Tuning a nanobody against a Prevotellaceae protein

The starting design was a nanobody of 119 residues, seated against a lysidine-tRNA(Ile) synthetase C-terminal domain-containing protein from Prevotellaceae, with its CDR3 lying across the target's strands and loops. Every structure and binding effect here came from computation, and none from measurement.

The target: MHIPETGTYVLSDNLKLKVETEECGDRYEPSRAADCACLDASDIKFPLTLRHIQPGDRFVPFGMTGTKLVSDYLTDRKKNIFEKRAQLVLTDAQQRILWLVGERTDNRFRITPHTQRALRLTLQ

The starting nanobody: QVQLVESGGGLVQAGGSLRLSCAASGSNFIPAASGWYRQAPGKQRELVATIEADGSTDYADSVKGRFTISRDNAKNTVYLQMNSLKPEDTAVYYCRHFFPGRNSPLQYWGQGTQVTVSS

Modelled complex:
């Protein structure tokens, strides 16, 4: 699925992804930590891509410094084969993984004090 | 709940100094990062200084060499020492803390303290 701009995208009958941009200023307090992500938008360009995981996918889990295979990350989280097959990732135009959807953001796009514009992602 | 309270603002003559304090209550955790921001009337809020958990600091060009950010973890307090103040430094100063979170930092703002620099 291509995500060309901000908006609300229907993923299934019971699941939507809301994509917003916001200026850095007011506090960000996710009500459900896994269902919400905020990313520094300064280096993120649309369109984004929402797809299932692929063999060899790598990201830097939020709070860590090294790259990790997405498959290894999910195994460490005790995900079974059906959960792995259903796992979505959000990528930018350069195919960098921004968010392991509903699980973990990529640390390269973390919010910092220097962040001026944020991308807010919410599962509904 | 985490609350941030700034203090130390006021009226000062150009060339003078002030020390701002940002005391955090409601958390025993050390922030991953903290910052001072300021907003002058009619302008957007701008970043002034940052300090990270490892002690690394950064400053806006307009305040380098004049302002110093520091932290006292035992008091859960972040400071901004402001020297050689200029009228253009007049603004409401806000502190901000970033605590570890699942997918993004938990962010908190203080309510602000007014700094007025007279010529």
């Amino acid at each position: 699925m291509h995500i060309p701009e901000t908006g609300t995208y229907v993923l299934s009958d019971n699941l939507k992804l809301k994509v917003e941009t916001e200026e850095c200023g007011d506090r960000y307090e996710p009500s459900r930590a896994a269902d919400c992500a905020c990313l520094d938008a300064s280096d993120i360009k649309f369109p984004l891509t929402l797809r299932h995981i692929q063999p060899g996918d790598r990201f830097v889990p939020f709070g860590m410094t090294g790259t990790k295979l997405v498959s290894d990350y999910l195994t460490d989280r005790k995900k079974n084969i059906f959960e792995k097959r259903a796992q979505l990732v959000l990528t930018d135009a350069q195919q960098r993984i921004l968010w392991l959807v509903g699980e973990r953001t990529d640390n390269r796009f973390r919010i910092t004090p220097h962040t001026q514009r944020a991308l807010r992602l919410t599962l509904q | 709940q985490v609350q941030l309270v700034e203090s130390g603002g006021g009226l000062v003559q150009a060339g003078g100094s002030l020390r701002l304090s940002c005391a955090a209550s409601g958390s025993n955790f050390i922030p991953a990062a903290s910052g001072w921001y300021r907003q002058a009337p009619g302008k957007q809020r701008e970043l002034v200084a940052t300090i990270e958990a490892d002690g690394s600091t950064d400053y806006a060009d307009s305040v380098k060499g004049r302002f110093t950010i520091s932290r006292d973890n035992a008091k859960n307090t972040v400071y901004l020492q402001m020297n050689s103040l200029k009228p253009e430094d007049t603004a409401v100063y806000y502190c901000r803390h970033f605590f570890p979170g699942r997918n993004s930092p938990l962010q908190y703002w203080g309510q602000g303290t007014q700094v007025t620099v007279s010529s």

With residues numbered sequentially along each chain, the binder's R102 and N103 hydrogen-bonded to the target strand from E103 to T105, while its P105 rested against target F62 and I111. Binder residues A33, L47, T50 and F98 gathered around target P113. Each new design was made from the best so far, the incumbent, and compared with it.

Design 1. We began with S104→R + P105→G in CDR3, where the serine had rested against target C38 and the proline against target F62 and I111. Modelled in complex with the target, the variant was seemingly a weaker binder, so the starting design stayed. No reliable pose emerged. Arginine may have crowded the site, or glycine may have loosened the loop, but the two effects could not be separated.

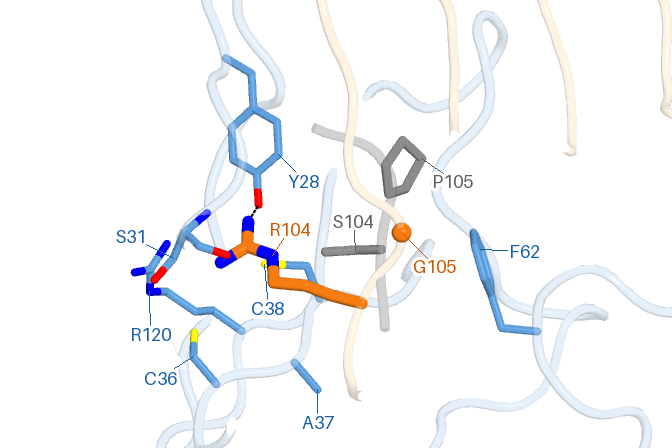
S104→R + P105→G near target C38 and F62, with old side chains in gray, new ones in orange and target residues in blue. The close-ups each come from a single predicted structure, whose polar contacts are dashed; the text counts only contacts that most of the models share.

Design 2. Q107→L replaced a CDR3 glutamine that lay against target Y28. Judged against the incumbent, it conferred greatly improved predicted binding and was carried forward. The leucine settled on target P30, and salt bridges formed from binder R45 to target D26 and from binder E52 to target R110. Meanwhile, binder Y37 lost its hydrogen bond to target P113, binder R102 its salt bridge to target E103, and binder S104 its packing against target C38. A nonpolar side chain on the proline ring, along with the new charge pairs, apparently outweighed those losses.

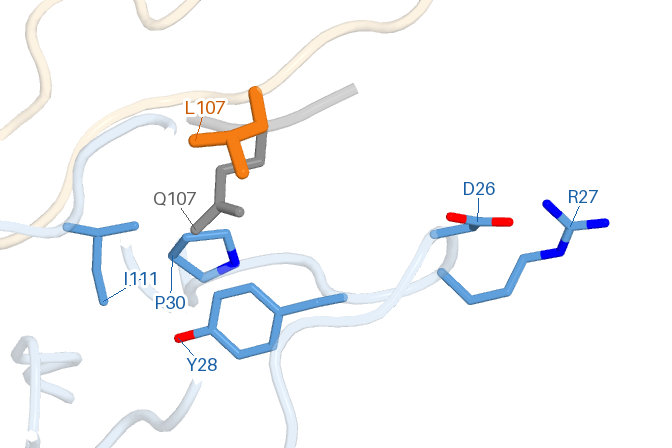
Q107→L beside target D26, Y28 and P30.

Design 3. T50→E + S104→L changed a CDR2 threonine touching target P113 and the serine that now hydrogen-bonded to the backbone of target C38. Per the model, the pair probably lowered affinity sharply, and it was dropped. The nanobody could not be placed with confidence. A charge beside the proline could have been costly, as could a bulky side chain without serine's hydroxyl.

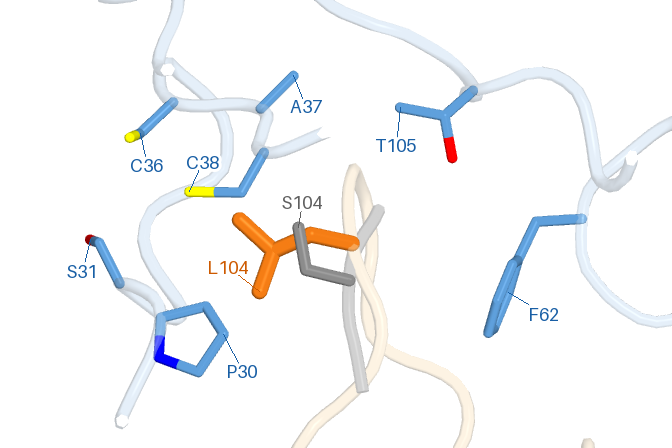
S104→L among target C36, A37 and C38.

Design 4. L107→K put a lysine where the leucine had covered target P30. In the prediction, this looked like a far worse binder than the incumbent, so leucine remained. The lysine reached target G25 and formed a salt bridge with target E29, but also approached the positive charge of target R120. The pose shifted, and binder E52 lost its salt bridge while binder R45 and D58 lost packing contacts. One new charge pair was seemingly poor compensation for the nonpolar contact and the seating that went with it.

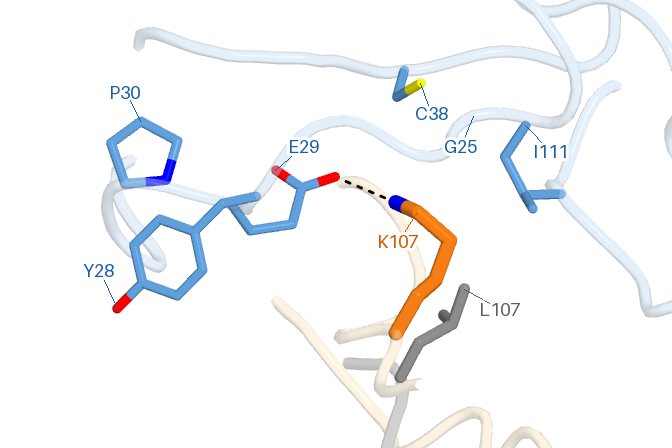
L107→K near target G25, E29 and P30.

Design 5. F98→Y added a hydroxyl to the CDR3 ring lying against target T112 and P113. There was reason to expect that it made binding weaker, and phenylalanine was kept. Tyrosine touched the same residues, so the contacts did not explain the result. Perhaps the hydroxyl was partly buried without a partner.

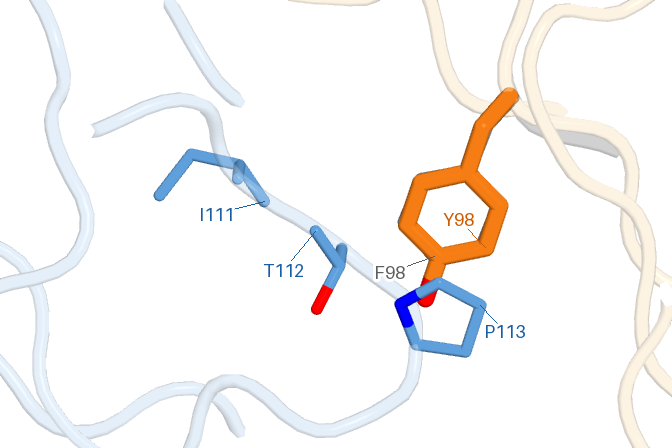
F98→Y beside target I111, T112 and P113.

Design 6. L106→I altered a CDR3 leucine that by now leaned on target R32. The modelled variant was seemingly a stronger binder, and it became the incumbent. Isoleucine met the same arginine, while binder R102 gained a hydrogen bond to the backbone of target E103 and moved near the like charge of target R104. Branching closer to the backbone may have adjusted the loop's shape favorably.

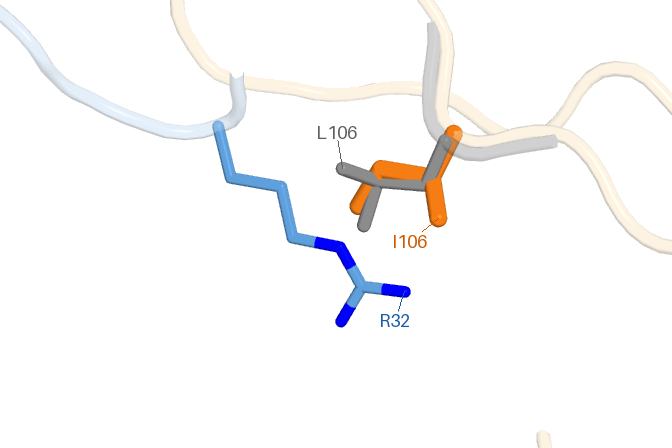
L106→I next to target R32.

Design 7. R102→L removed a CDR3 arginine that touched target A34, hydrogen-bonded to the backbone of target E103, and used its own backbone to bond with target R104, despite their like charges. Against the incumbent, it conferred essentially no change in predicted binding, and arginine stayed. Leucine preserved both the contact with target A34 and the backbone bond to target R104. Losing the other hydrogen bond may have been offset by relief from charge repulsion.

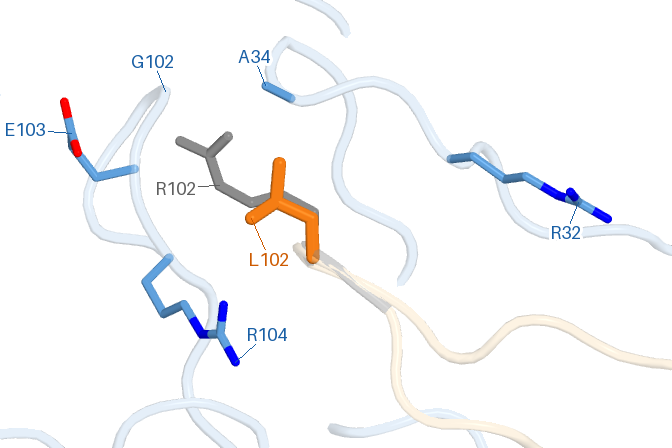
R102→L near target A34, E103 and R104.

Design 8. R102→S put a small polar residue in that same spot, where arginine met target A34, E103 and R104. According to the model, it probably lowered affinity, and it was not kept. Serine only grazed target R32, F62 and R104, and neighboring binder N103 lost its packing against target A37. Taken with the leucine result, this suggested that side-chain bulk mattered more here than positive charge.

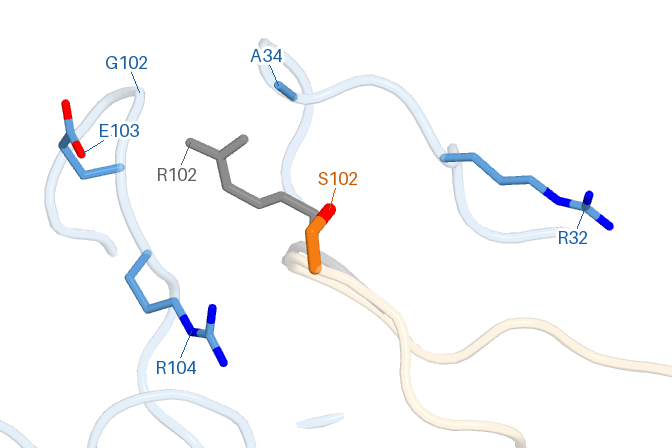
R102→S with target R32, A34 and R104.

Design 9. P105→W exchanged the proline nestled against target F62 and I111 for the largest aromatic residue. The computed variant looked like a much worse binder than the incumbent and was set aside. It had no trustworthy pose to inspect. Although those target residues were hydrophobic, tryptophan may have been too large for the space, and it also removed proline's restraint on the backbone.

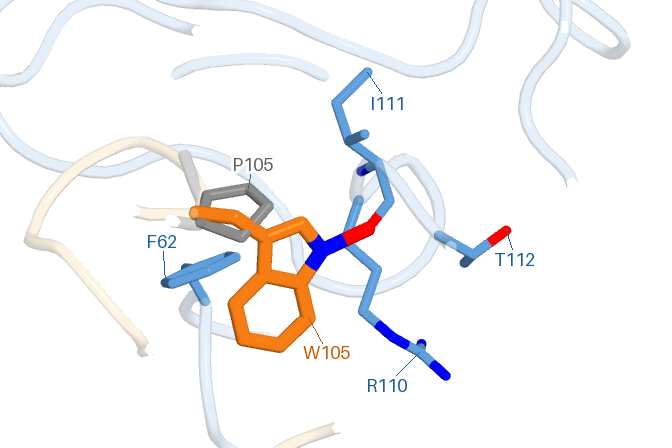
P105→W beside target F62 and I111.

Design 10. I106→A shortened the side chain resting on target R32. This mutation was expected to make binding far weaker, so isoleucine held its place. Alanine scarcely reached the arginine, and binder R102 no longer sat near the charge of target R104. The long stem of an arginine offers a nonpolar surface, which a lone methyl group was probably too short to use.

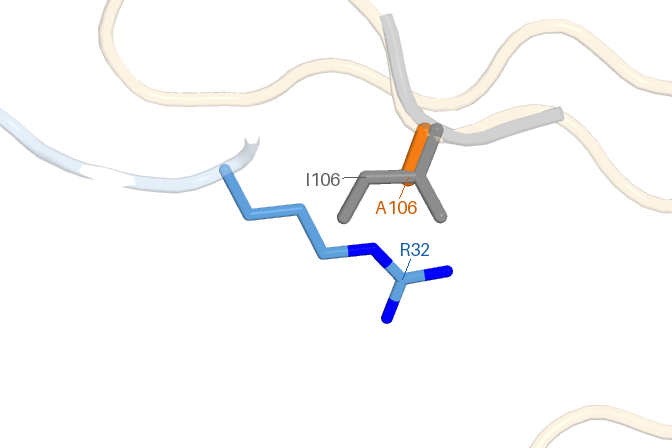
I106→A next to target R32.

Design 11. P105→Y + I106→L replaced the proline on target F62 and I111 and returned the residue on target R32 to leucine. Modelled with the target, the variant was seemingly a much weaker binder, and neither mutation was retained. Its pose was uncertain. Leucine had already fared less well than isoleucine, and tyrosine plausibly shared tryptophan's difficulty, although it was never tried alone.

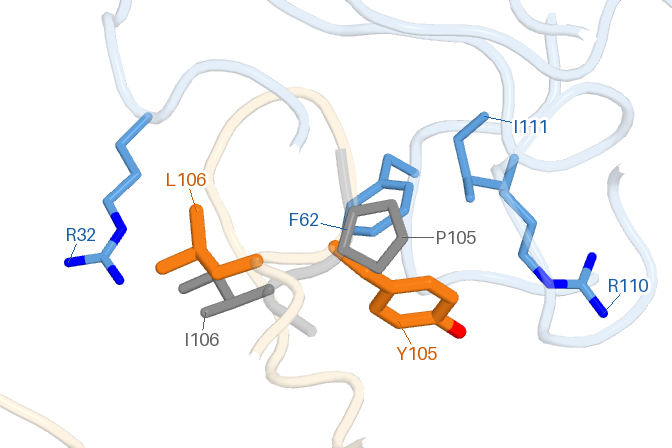
P105→Y + I106→L near target R32, F62 and I111.

Design 12. A32→L + S34→V took us to CDR1, where the alanine had made no lasting target contact and the serine only brushed target P113. Compared with the incumbent, the pair conferred improved predicted binding, and both mutations were carried forward. Leucine reached target F62, whereas valine had no consistent partner on the target. Elsewhere, binder R96 gained a hydrogen bond to the backbone of target Y28, and binder W109 came to rest on target D26. Covering the phenylalanine was a plausible benefit, but valine might also have helped by steadying the nanobody, so neither could take the credit alone.

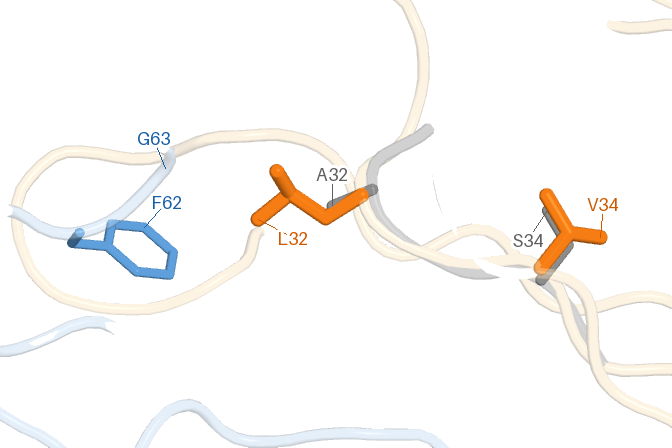
A32→L + S34→V with target F62 and G63.

Design 13. F98→A removed the ring that now spanned target I111, T112 and P113. Per the model, it probably cut affinity severely, and the incumbent stood. No dependable binding arrangement was found. Together with the tyrosine result, this suggested that the site suited a large ring with no polar tip.

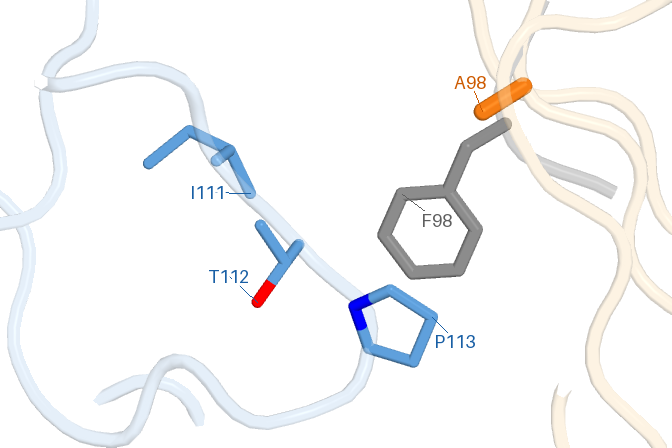
F98→A beside target I111, T112 and P113.

Design 14. G101→W + P105→S changed a CDR3 glycine that skimmed target F62 and R104, along with the proline on target F62 and I111. In the model, the variant looked like a far poorer binder than the incumbent, and it was discarded. Its placement remained unresolved. Added bulk at the glycine, loss of the proline ring, or both could have disturbed the loop.

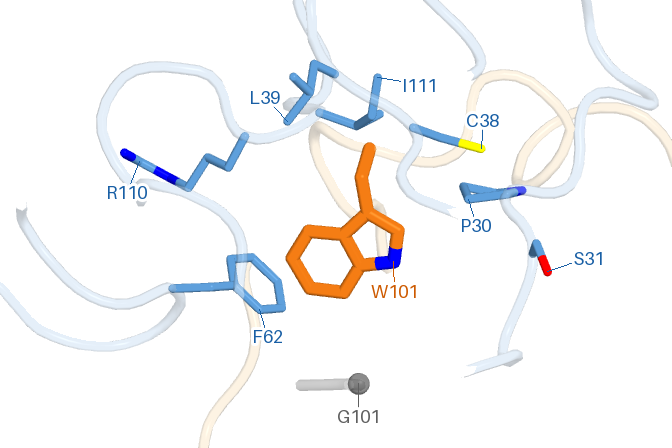
G101→W, laid onto the earlier design's pose, near target P30, C38, F62 and I111.

Design 15. G101→L changed only that glycine, with its faint contacts to target F62 and R104. There was reason to expect much weaker binding, and glycine was retained. Leucine found target R32, but binder Y108 lost its hydrogen bond to that arginine, and binder R102 lost its bond to the backbone of target E103. A large side chain here apparently made its own contact at the expense of others in the loop.

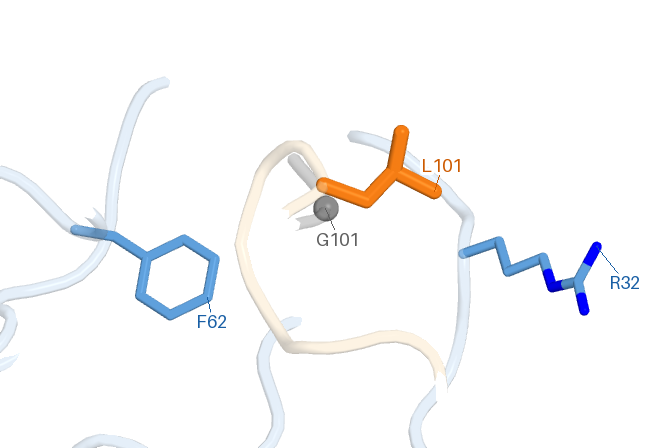
G101→L near target R32 and F62.

The best overall was design 12, carrying A32→L + S34→V + L106→I + Q107→L. It was predicted to bind far better than the starting nanobody, and its interface was modelled with confidence.

Its sequence: QVQLVESGGGLVQAGGSLRLSCAASGSNFIPLAVGWYRQAPGKQRELVATIEADGSTDYADSVKGRFTISRDNAKNTVYLQMNSLKPEDTAVYYCRHFFPGRNSPILYWGQGTQVTVSS

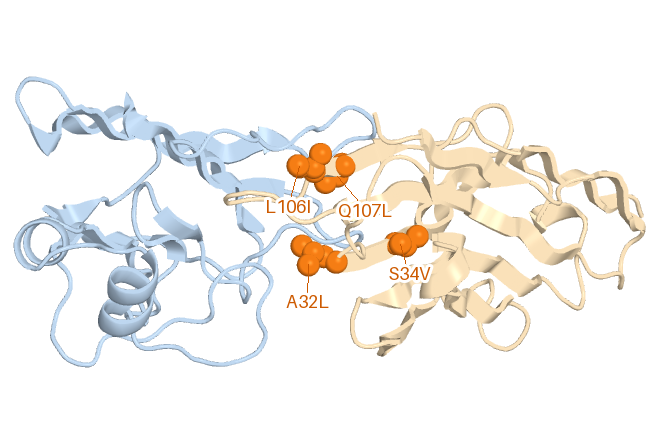
The whole final complex, with the target in pale blue, the binder in pale orange and the side chains that differ from the start as orange spheres.

So what did this target want from a binder? The predictions favored a CDR3 that combined backbone recognition with well-fitted nonpolar side chains. Binder N103, never mutated, hydrogen-bonded to the backbone of target A34, C36 and T105, and binder S104 to that of target C38. Around these, the preferred binder residues were F98 on target I111 through P113, P105 on target F62 and I111, I106 on target R32, and L107 on target P30. Binder position 102 accepted arginine or leucine, suggesting a need for reach more than charge.

Outside CDR3, the predictions favored binder L32 and V34 as a pair, with the leucine on target F62. Binder A33, L47, T50 and D58 surrounded target P113 and H114, while salt bridges joined binder R45 to target D26 and binder E52 to target R110.

The binder changes to avoid, by these predictions, were shrinking position 98, 102 or 106 to a small residue, adding a hydroxyl at 98, and putting lysine at 107. Larger residues at 104 and glutamate at 50 fared poorly too, though only tested in combinations. Finally, every design that replaced binder G101 or P105 lost ground, so the predictions favored keeping both the glycine and the proline.